# Interface changes in an antibody Fv against a TGS domain-containing protein

The target was a TGS domain-containing protein from unclassified Chloroflexota, possibly a single domain of it. Its site comprised exposed strands, the end of a helix and neighbouring loops.

Target sequence: MFEMIISVQLHTILQRQTPEGLVRAMEVSLSDGCTIADLIAHLGIKLSPDALLIAVNGRVADVHQPLSNGDHINLMPAISGG

Starting Fv: VH: QVQLVQSGAEVKKPGSSVKVSCKASGGKSYIPYASWVRQAPGQGLEWMGWIYSSYGEANYAQKFQGRVIITADESSNTAYMELNSLKSEDTAVYYCAKMANLIRDLESGSLYYYIDIWGQGTMVTVSS VL: DIVLTQTPLSLPVSLGDQASISCRSSQSLLQSDGKNYLHWYLQKPGQSPKLLIYKASNRASGVPDRFSGSGSGTDFTLKISRVEAEDLGVYFCSQSTSEDGLTFGAGTKLELK

Modelled complex:
């Protein structure tokens, strides 16, 4: 078993609220075969998967999509809070 | 199954340098982050530094800053630790160690991990 | 710098005993993700250390269920419910929360009476 390195950008309410929003850049290692759901759990993100917009290498994805070494992941809230 | 295989034991004189290698092998052996840890005879474990192998980015424990150089050759899956200006108190077993389950926050400098695989260790003896 | 203090430093046991080892951190190891970045390693005589418990309470692959980890914040405990001969050696706690370093406790030697 080996590990993947994944680049992750967390947007807006996942960390802090500001007028412009925030992006938090991270590097994450995961075991081969992990999915986006595993990444979300590993990062400790509490939002349900239905409340997230997920992009892998610039393309919208769901939580079941497997990850590959070098993937660039963007996570953002699917719904602006009111 | 990944294994970390280190170079053999070395006997050195005070004032000289040692360079220990650590090769990852087994399966598709990719080790993005590795640490070096030493253990003097009968003593505990002491962290020396880590390396991100892709770009040779290294960070060193303050105690070893200026004496230790950690490098990597990504194409051969091999990391190296060089310790300069050796003293008798540098006599120890030197381990390379795979950093696993890593989260690195590039903005804050937080770095969370554990070590899942240790090399077999390399005894370095410094004597006159 | 985060200091880890292990107690006891030496723990004599008979086979079949329950053993308990404490690790106290000078700073909280509970991070914003709700996880405690405190890990346990076992070093058997003549061997390199091996991962036993990661993130306070998770057993590494192949580690028997007689090993359990608990604790949060600054106080952590490793328990062995029934000590076997293969469990003898030195137990180290460790923390990893920053790019500035990995630190270890001084170790607890589990040995026969």

All structures and binding outcomes described here were computed predictions, not measurements. Residues are numbered sequentially along each chain.

Initially, the backbone of heavy CDR-H3 paired with target Ala25, Glu27 and Ser29, while heavy Pro32 and Tyr33 rested on target Ile5. Each variant was built from and compared with the reference, the best design up to that point.

## Heavy K98R + L106F

Heavy K98R + L106F gave a far poorer predicted binder. Heavy Lys98 had formed a salt bridge with target Glu3, and heavy Leu106 had lain against target Ala25 and Glu27. The larger replacements may have fitted badly, but no reliable pose emerged to show it.

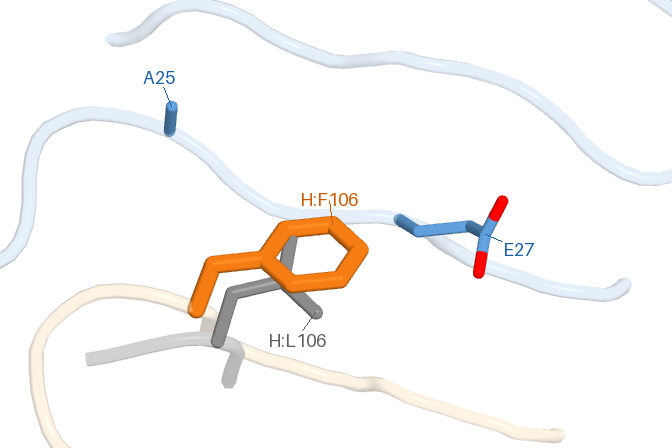
Heavy L106F beside target Ala25 and Glu27, with the old side chain gray, the new one orange and target residues blue. Dashes in these pictures mark polar contacts in a single prediction; the description keeps to bonds found in a majority of the models.

## Heavy Y52L + A100S

Heavy Y52L + A100S was expected to hurt binding. Heavy Tyr52 had grazed target Ile5 and Glu27, and heavy Ala100 target Glu3 and Ser29. The variant could not be placed confidently, and these marginal contacts did not explain the decline.

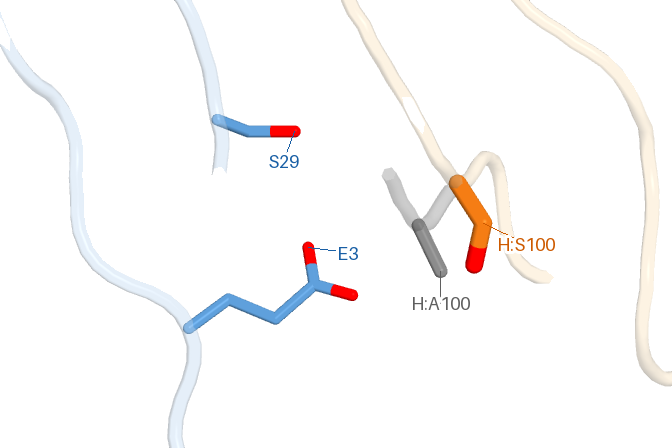
Heavy A100S with target Glu3 and Ser29.

## Heavy A100N + N101S + light K55A

With heavy A100N + N101S + light K55A, the Fv was predicted to bind far worse. Heavy Asn101 had leaned on target His42, which light Lys55 also brushed, while heavy Ala100 lay near target Glu3. Shortening both neighbours of the histidine may have mattered, although the new geometry was uncertain.

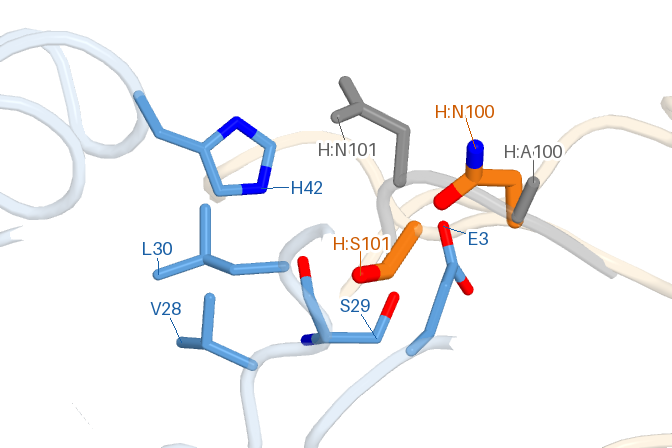
Heavy A100N + N101S laid onto the reference pose, near target Glu3, Ser29 and His42.

## Heavy N101E + light D33N

Heavy N101E + light D33N produced a better predicted binder, which became the reference. Heavy Glu101 kept the hydrogen bond from its backbone to target Ser29 and added others to target Glu3 and His42. Light Asp33 had only skimmed the helix end, whereas Asn33 hydrogen-bonded to the target His42 backbone and contacted target Leu43.

An amide can donate hydrogen bonds to the free carbonyls at a helix end, which a carboxylate cannot. That may have helped, though neither change was tested alone.

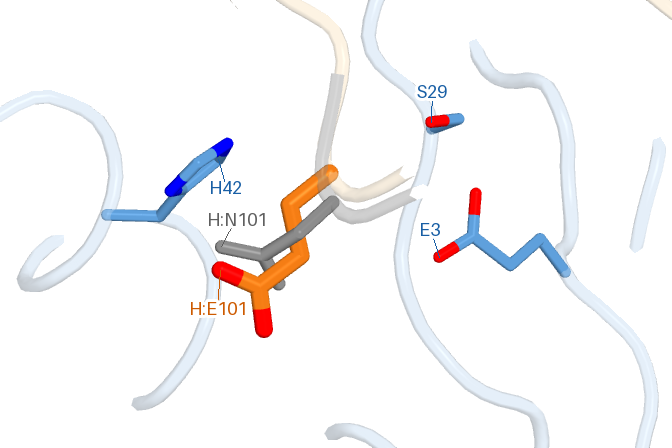
Heavy N101E with target Glu3, Ser29 and His42.

## Heavy K28L + S29A + I103F

A much weaker binder was expected from heavy K28L + S29A + I103F. Heavy Lys28 and, faintly, Ser29 had touched target Phe2, while heavy Ile103 sat against target His42 and Leu43. No dependable pose was obtained; a phenyl ring may have been too bulky beside the helix.

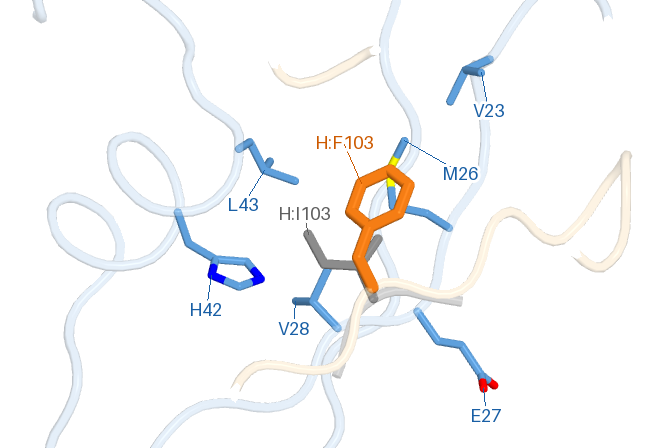
Heavy I103F among target Met26, Val28, His42 and Leu43.

## Heavy Y30R + A100S + L102V

Heavy Y30R + A100S + L102V was predicted to bind better and was carried forward. Heavy Arg30 lay against target Phe2, which tyrosine had only grazed. The new hydroxyl of heavy Ser100 hydrogen-bonded to target Glu3, and heavy Val102, a residue suited to strands, preserved backbone pairing with target Ser29. Heavy Tyr33 and Tyr52 lost contacts with target Glu27.

Heavy A100S had also appeared in a poorer variant, so its own contribution remained unclear.

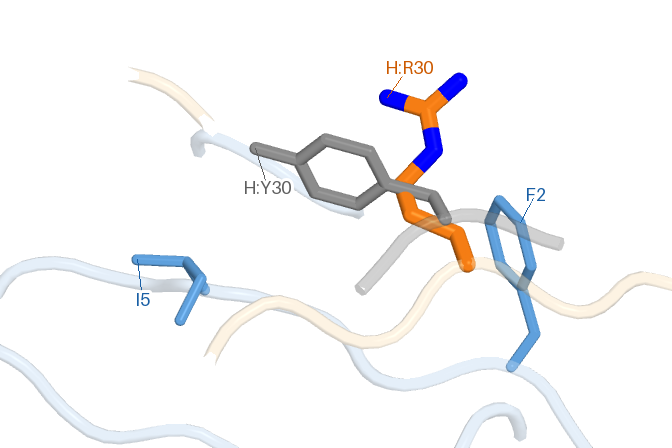
Heavy Y30R with target Phe2 and Ile5.

## Heavy K28I + D116L

Heavy K28I + D116L was expected to hurt greatly. It removed the like-charge pairing of heavy Asp116 with target Glu3, but also replaced heavy Lys28 on target Phe2. Without a trustworthy pose, the cause stayed unresolved.

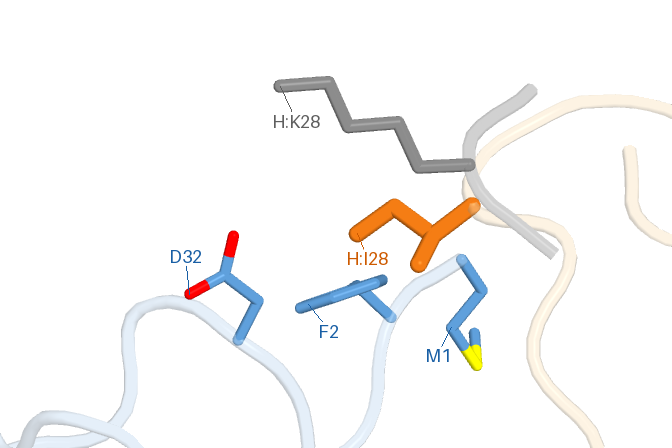
Heavy K28I laid onto the reference pose, near target Met1, Phe2 and Asp32.

## Heavy S110I + light K35E

The variant carrying heavy S110I + light K35E was a far poorer predicted binder. Heavy position 110 had no stable contact before or after, and light Glu35 lost the lysine's faint contact with target Ala41 and His42. Heavy Val2 replaced heavy Arg30 on target Phe2. Negative charge may have been unfavorable near the helix end.

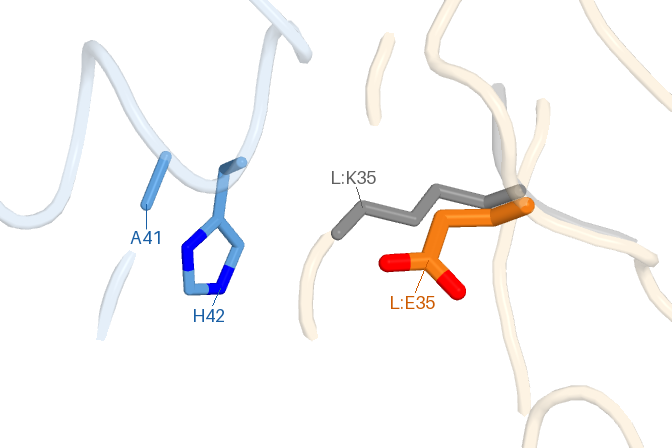
Light K35E with target Ala41 and His42.

## Heavy K28Y + E101K

Heavy K28Y + E101K was predicted to bind much worse. Heavy Lys28 had contacted target Phe2, and heavy Glu101 had both touched and hydrogen-bonded to target His42. The complex was not modelled reliably, and either the ring or the charge reversal could have been responsible.

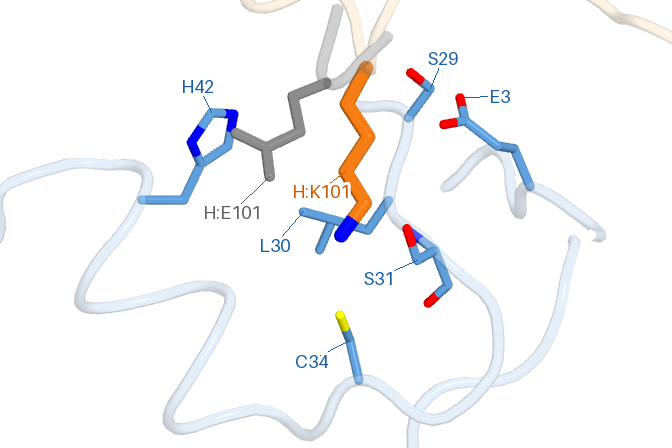
Heavy E101K laid onto the reference pose, near target Glu3, Ser29 and His42.

## Heavy Y52I + S108N

Heavy Y52I + S108N was expected to be a far weaker binder. Heavy Tyr52 had rested on target Ile5, and heavy Ser108 had brushed target Glu20; neither replacement held a contact. Isoleucine may have lacked the reach of the aromatic ring.

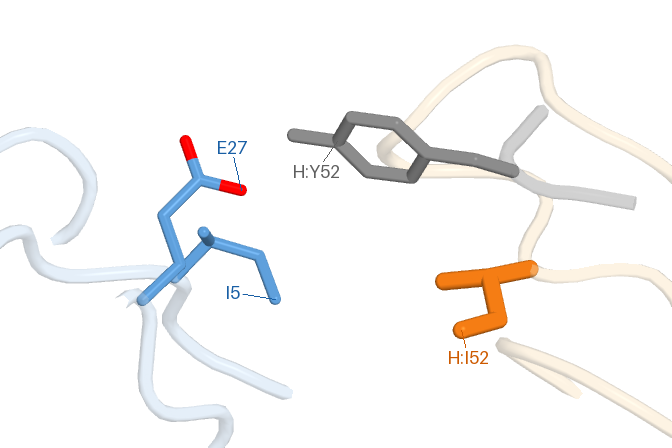
Heavy Y52I with target Ile5 and Glu27.

## Heavy D105L + D116R

Heavy D105L + D116R was expected to help, and this variant became the reference. Heavy Asp105 had contacted target Val23, whereas Leu105 covered both target Val23 and Met26. Heavy Arg116 only grazed target Met1, but the change removed a negative charge beside target Glu3. Heavy Ser110 gained a hydrogen bond to target Glu20, while heavy Ser100 lost its bond to target Glu3.

Better hydrophobic packing, reduced repulsion or both could account for the gain.

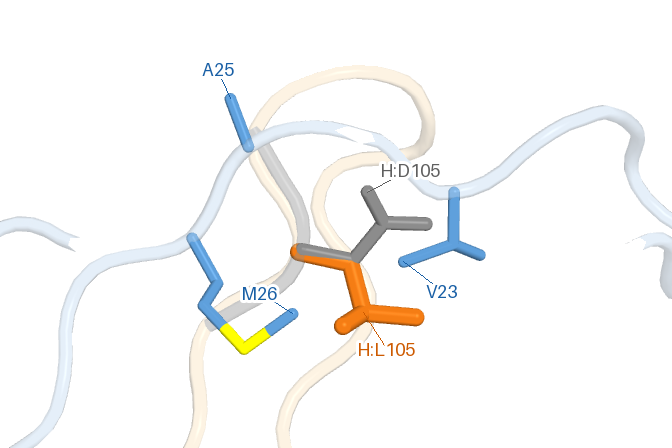
Heavy D105L with target Val23, Ala25 and Met26.

## Heavy K28A + K98L + M99L

Predicted binding was far worse with heavy K28A + K98L + M99L. Heavy Leu98 lost the salt bridge to target Glu3, heavy Ala28 scarcely reached target Phe2, and heavy position 99 stayed peripheral. Heavy Glu101 also lost its bond to target His42. A new salt bridge from heavy Arg116 to target Glu3 apparently did not compensate.

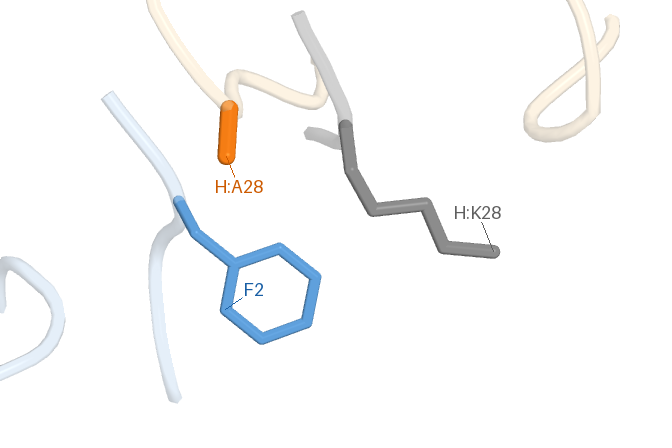
Heavy K28A with target Phe2.

## Heavy S29T + V102L + L105T

Heavy S29T + V102L + L105T yielded a much poorer predicted binder. Heavy Thr105 lost the leucine's packing against target Val23 and Met26, while heavy Thr29 remained marginal. Heavy Leu102 paired with target Glu27 instead of Ser29, suggesting a slipped strand. Leucine there had paired with target Ser29 in earlier designs, so it was unlikely to be the sole cause.

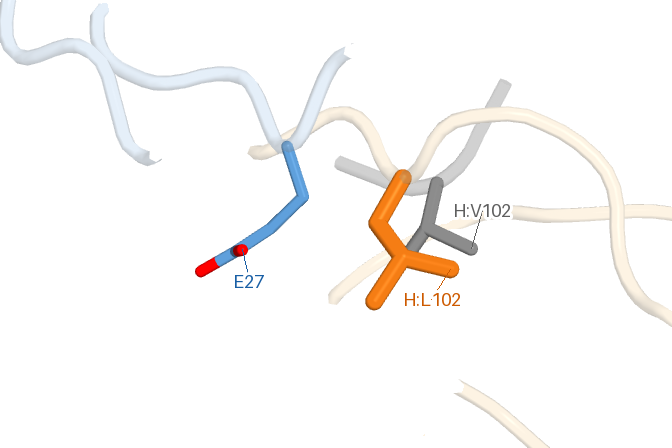
Heavy V102L near target Glu27, with the reference binder laid onto the new pose.

## Heavy I103L + R104N + light K35T

Heavy I103L + R104N + light K35T was expected to hurt severely. Heavy Ile103 had nestled among target Met26, Val28 and His42, heavy Arg104 had formed a salt bridge with target Glu27, and light Lys35 had skimmed the helix. Altered shape and lost charge were plausible causes, but no credible pose was found.

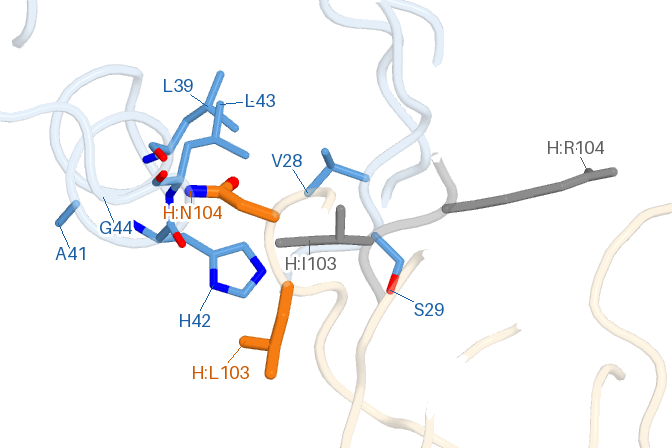
Heavy I103L + R104N laid onto the reference pose, near target Val28, His42 and Leu43.

## Heavy R30S + L106M

Heavy R30S + L106M was predicted to bind worse. Heavy Arg30 had by then hydrogen-bonded to the target Glu3 backbone, a bond the shorter serine did not make. Heavy Met106 retained the leucine's contacts with target Ala25, Met26 and Glu27, so the lost bond was a possible but unisolated cause.

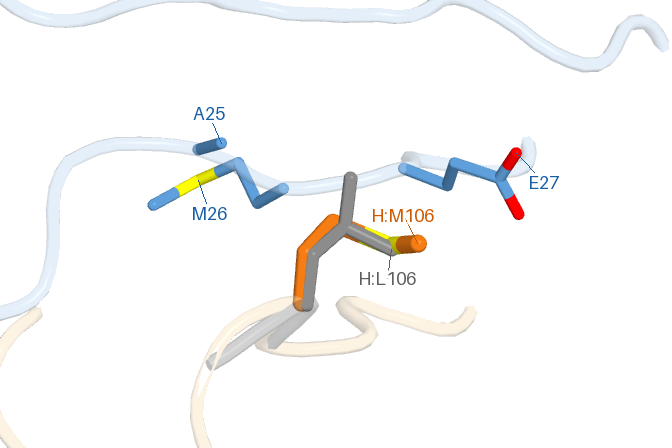
Heavy L106M with target Ala25, Met26 and Glu27.

## Heavy K28A + light E99S

A weaker binder was expected from heavy K28A + light E99S. Heavy Ala28 still contacted target Phe2, and light position 99 had no lasting contact in either form. Heavy Ile103 lost its packing against target Val28, but contacts at the changed positions offered no explanation.

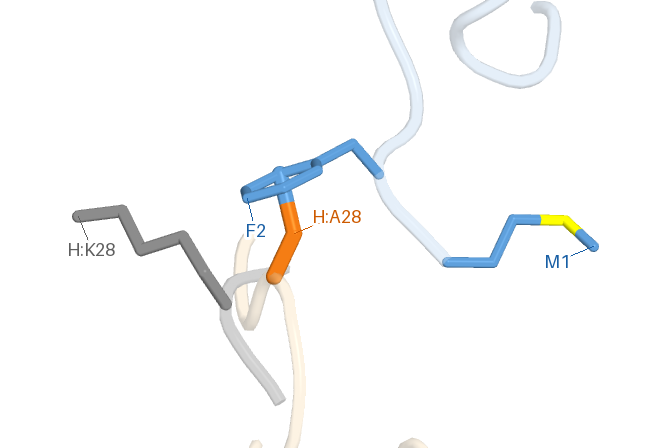
Heavy K28A with target Met1 and Phe2.

## Final design and target preferences

The best design combined heavy Y30R + A100S + N101E + L102V + D105L + D116R with light D33N. It had a confidently modelled interface and was predicted to bind far better than the start.

Final Fv: VH: QVQLVQSGAEVKKPGSSVKVSCKASGGKSRIPYASWVRQAPGQGLEWMGWIYSSYGEANYAQKFQGRVIITADESSNTAYMELNSLKSEDTAVYYCAKMSEVIRLLESGSLYYYIRIWGQGTMVTVSS VL: DIVLTQTPLSLPVSLGDQASISCRSSQSLLQSNGKNYLHWYLQKPGQSPKLLIYKASNRASGVPDRFSGSGSGTDFTLKISRVEAEDLGVYFCSQSTSEDGLTFGAGTKLELK

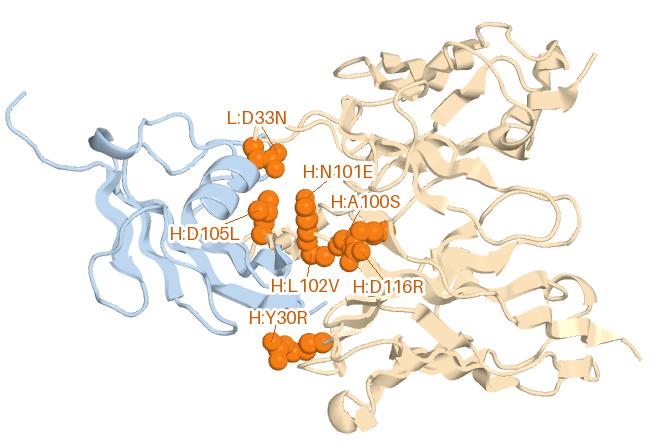
The final complex, with the target pale blue, the binder pale orange and side chains differing from the start as orange spheres.

Because changes always came in groups, preferences at single positions are inferences. The predictions favored a CDR-H3 that paired the backbones of heavy Val102, Arg104 and Leu106 with target Ser29, Glu27 and Ala25. Aliphatic side chains at heavy 103, 105 and 106 suited the hydrophobic surface around target Met26. Basic residues suited the acidic positions, with heavy Lys98 at target Glu3 and heavy Arg104 at target Glu27. At the edges, the predictions favored long side chains at heavy Lys28 and Arg30 near the target's N-terminus, tyrosine at heavy 52, and a neutral amide at light 33 by the helix end.

They disfavored variants that replaced heavy Lys28 or Lys98, put phenylalanine at heavy 103 or 106, made heavy 105 polar, reversed the charge of heavy Glu101, or carried acidic side chains at heavy 116, light 33 or light 35.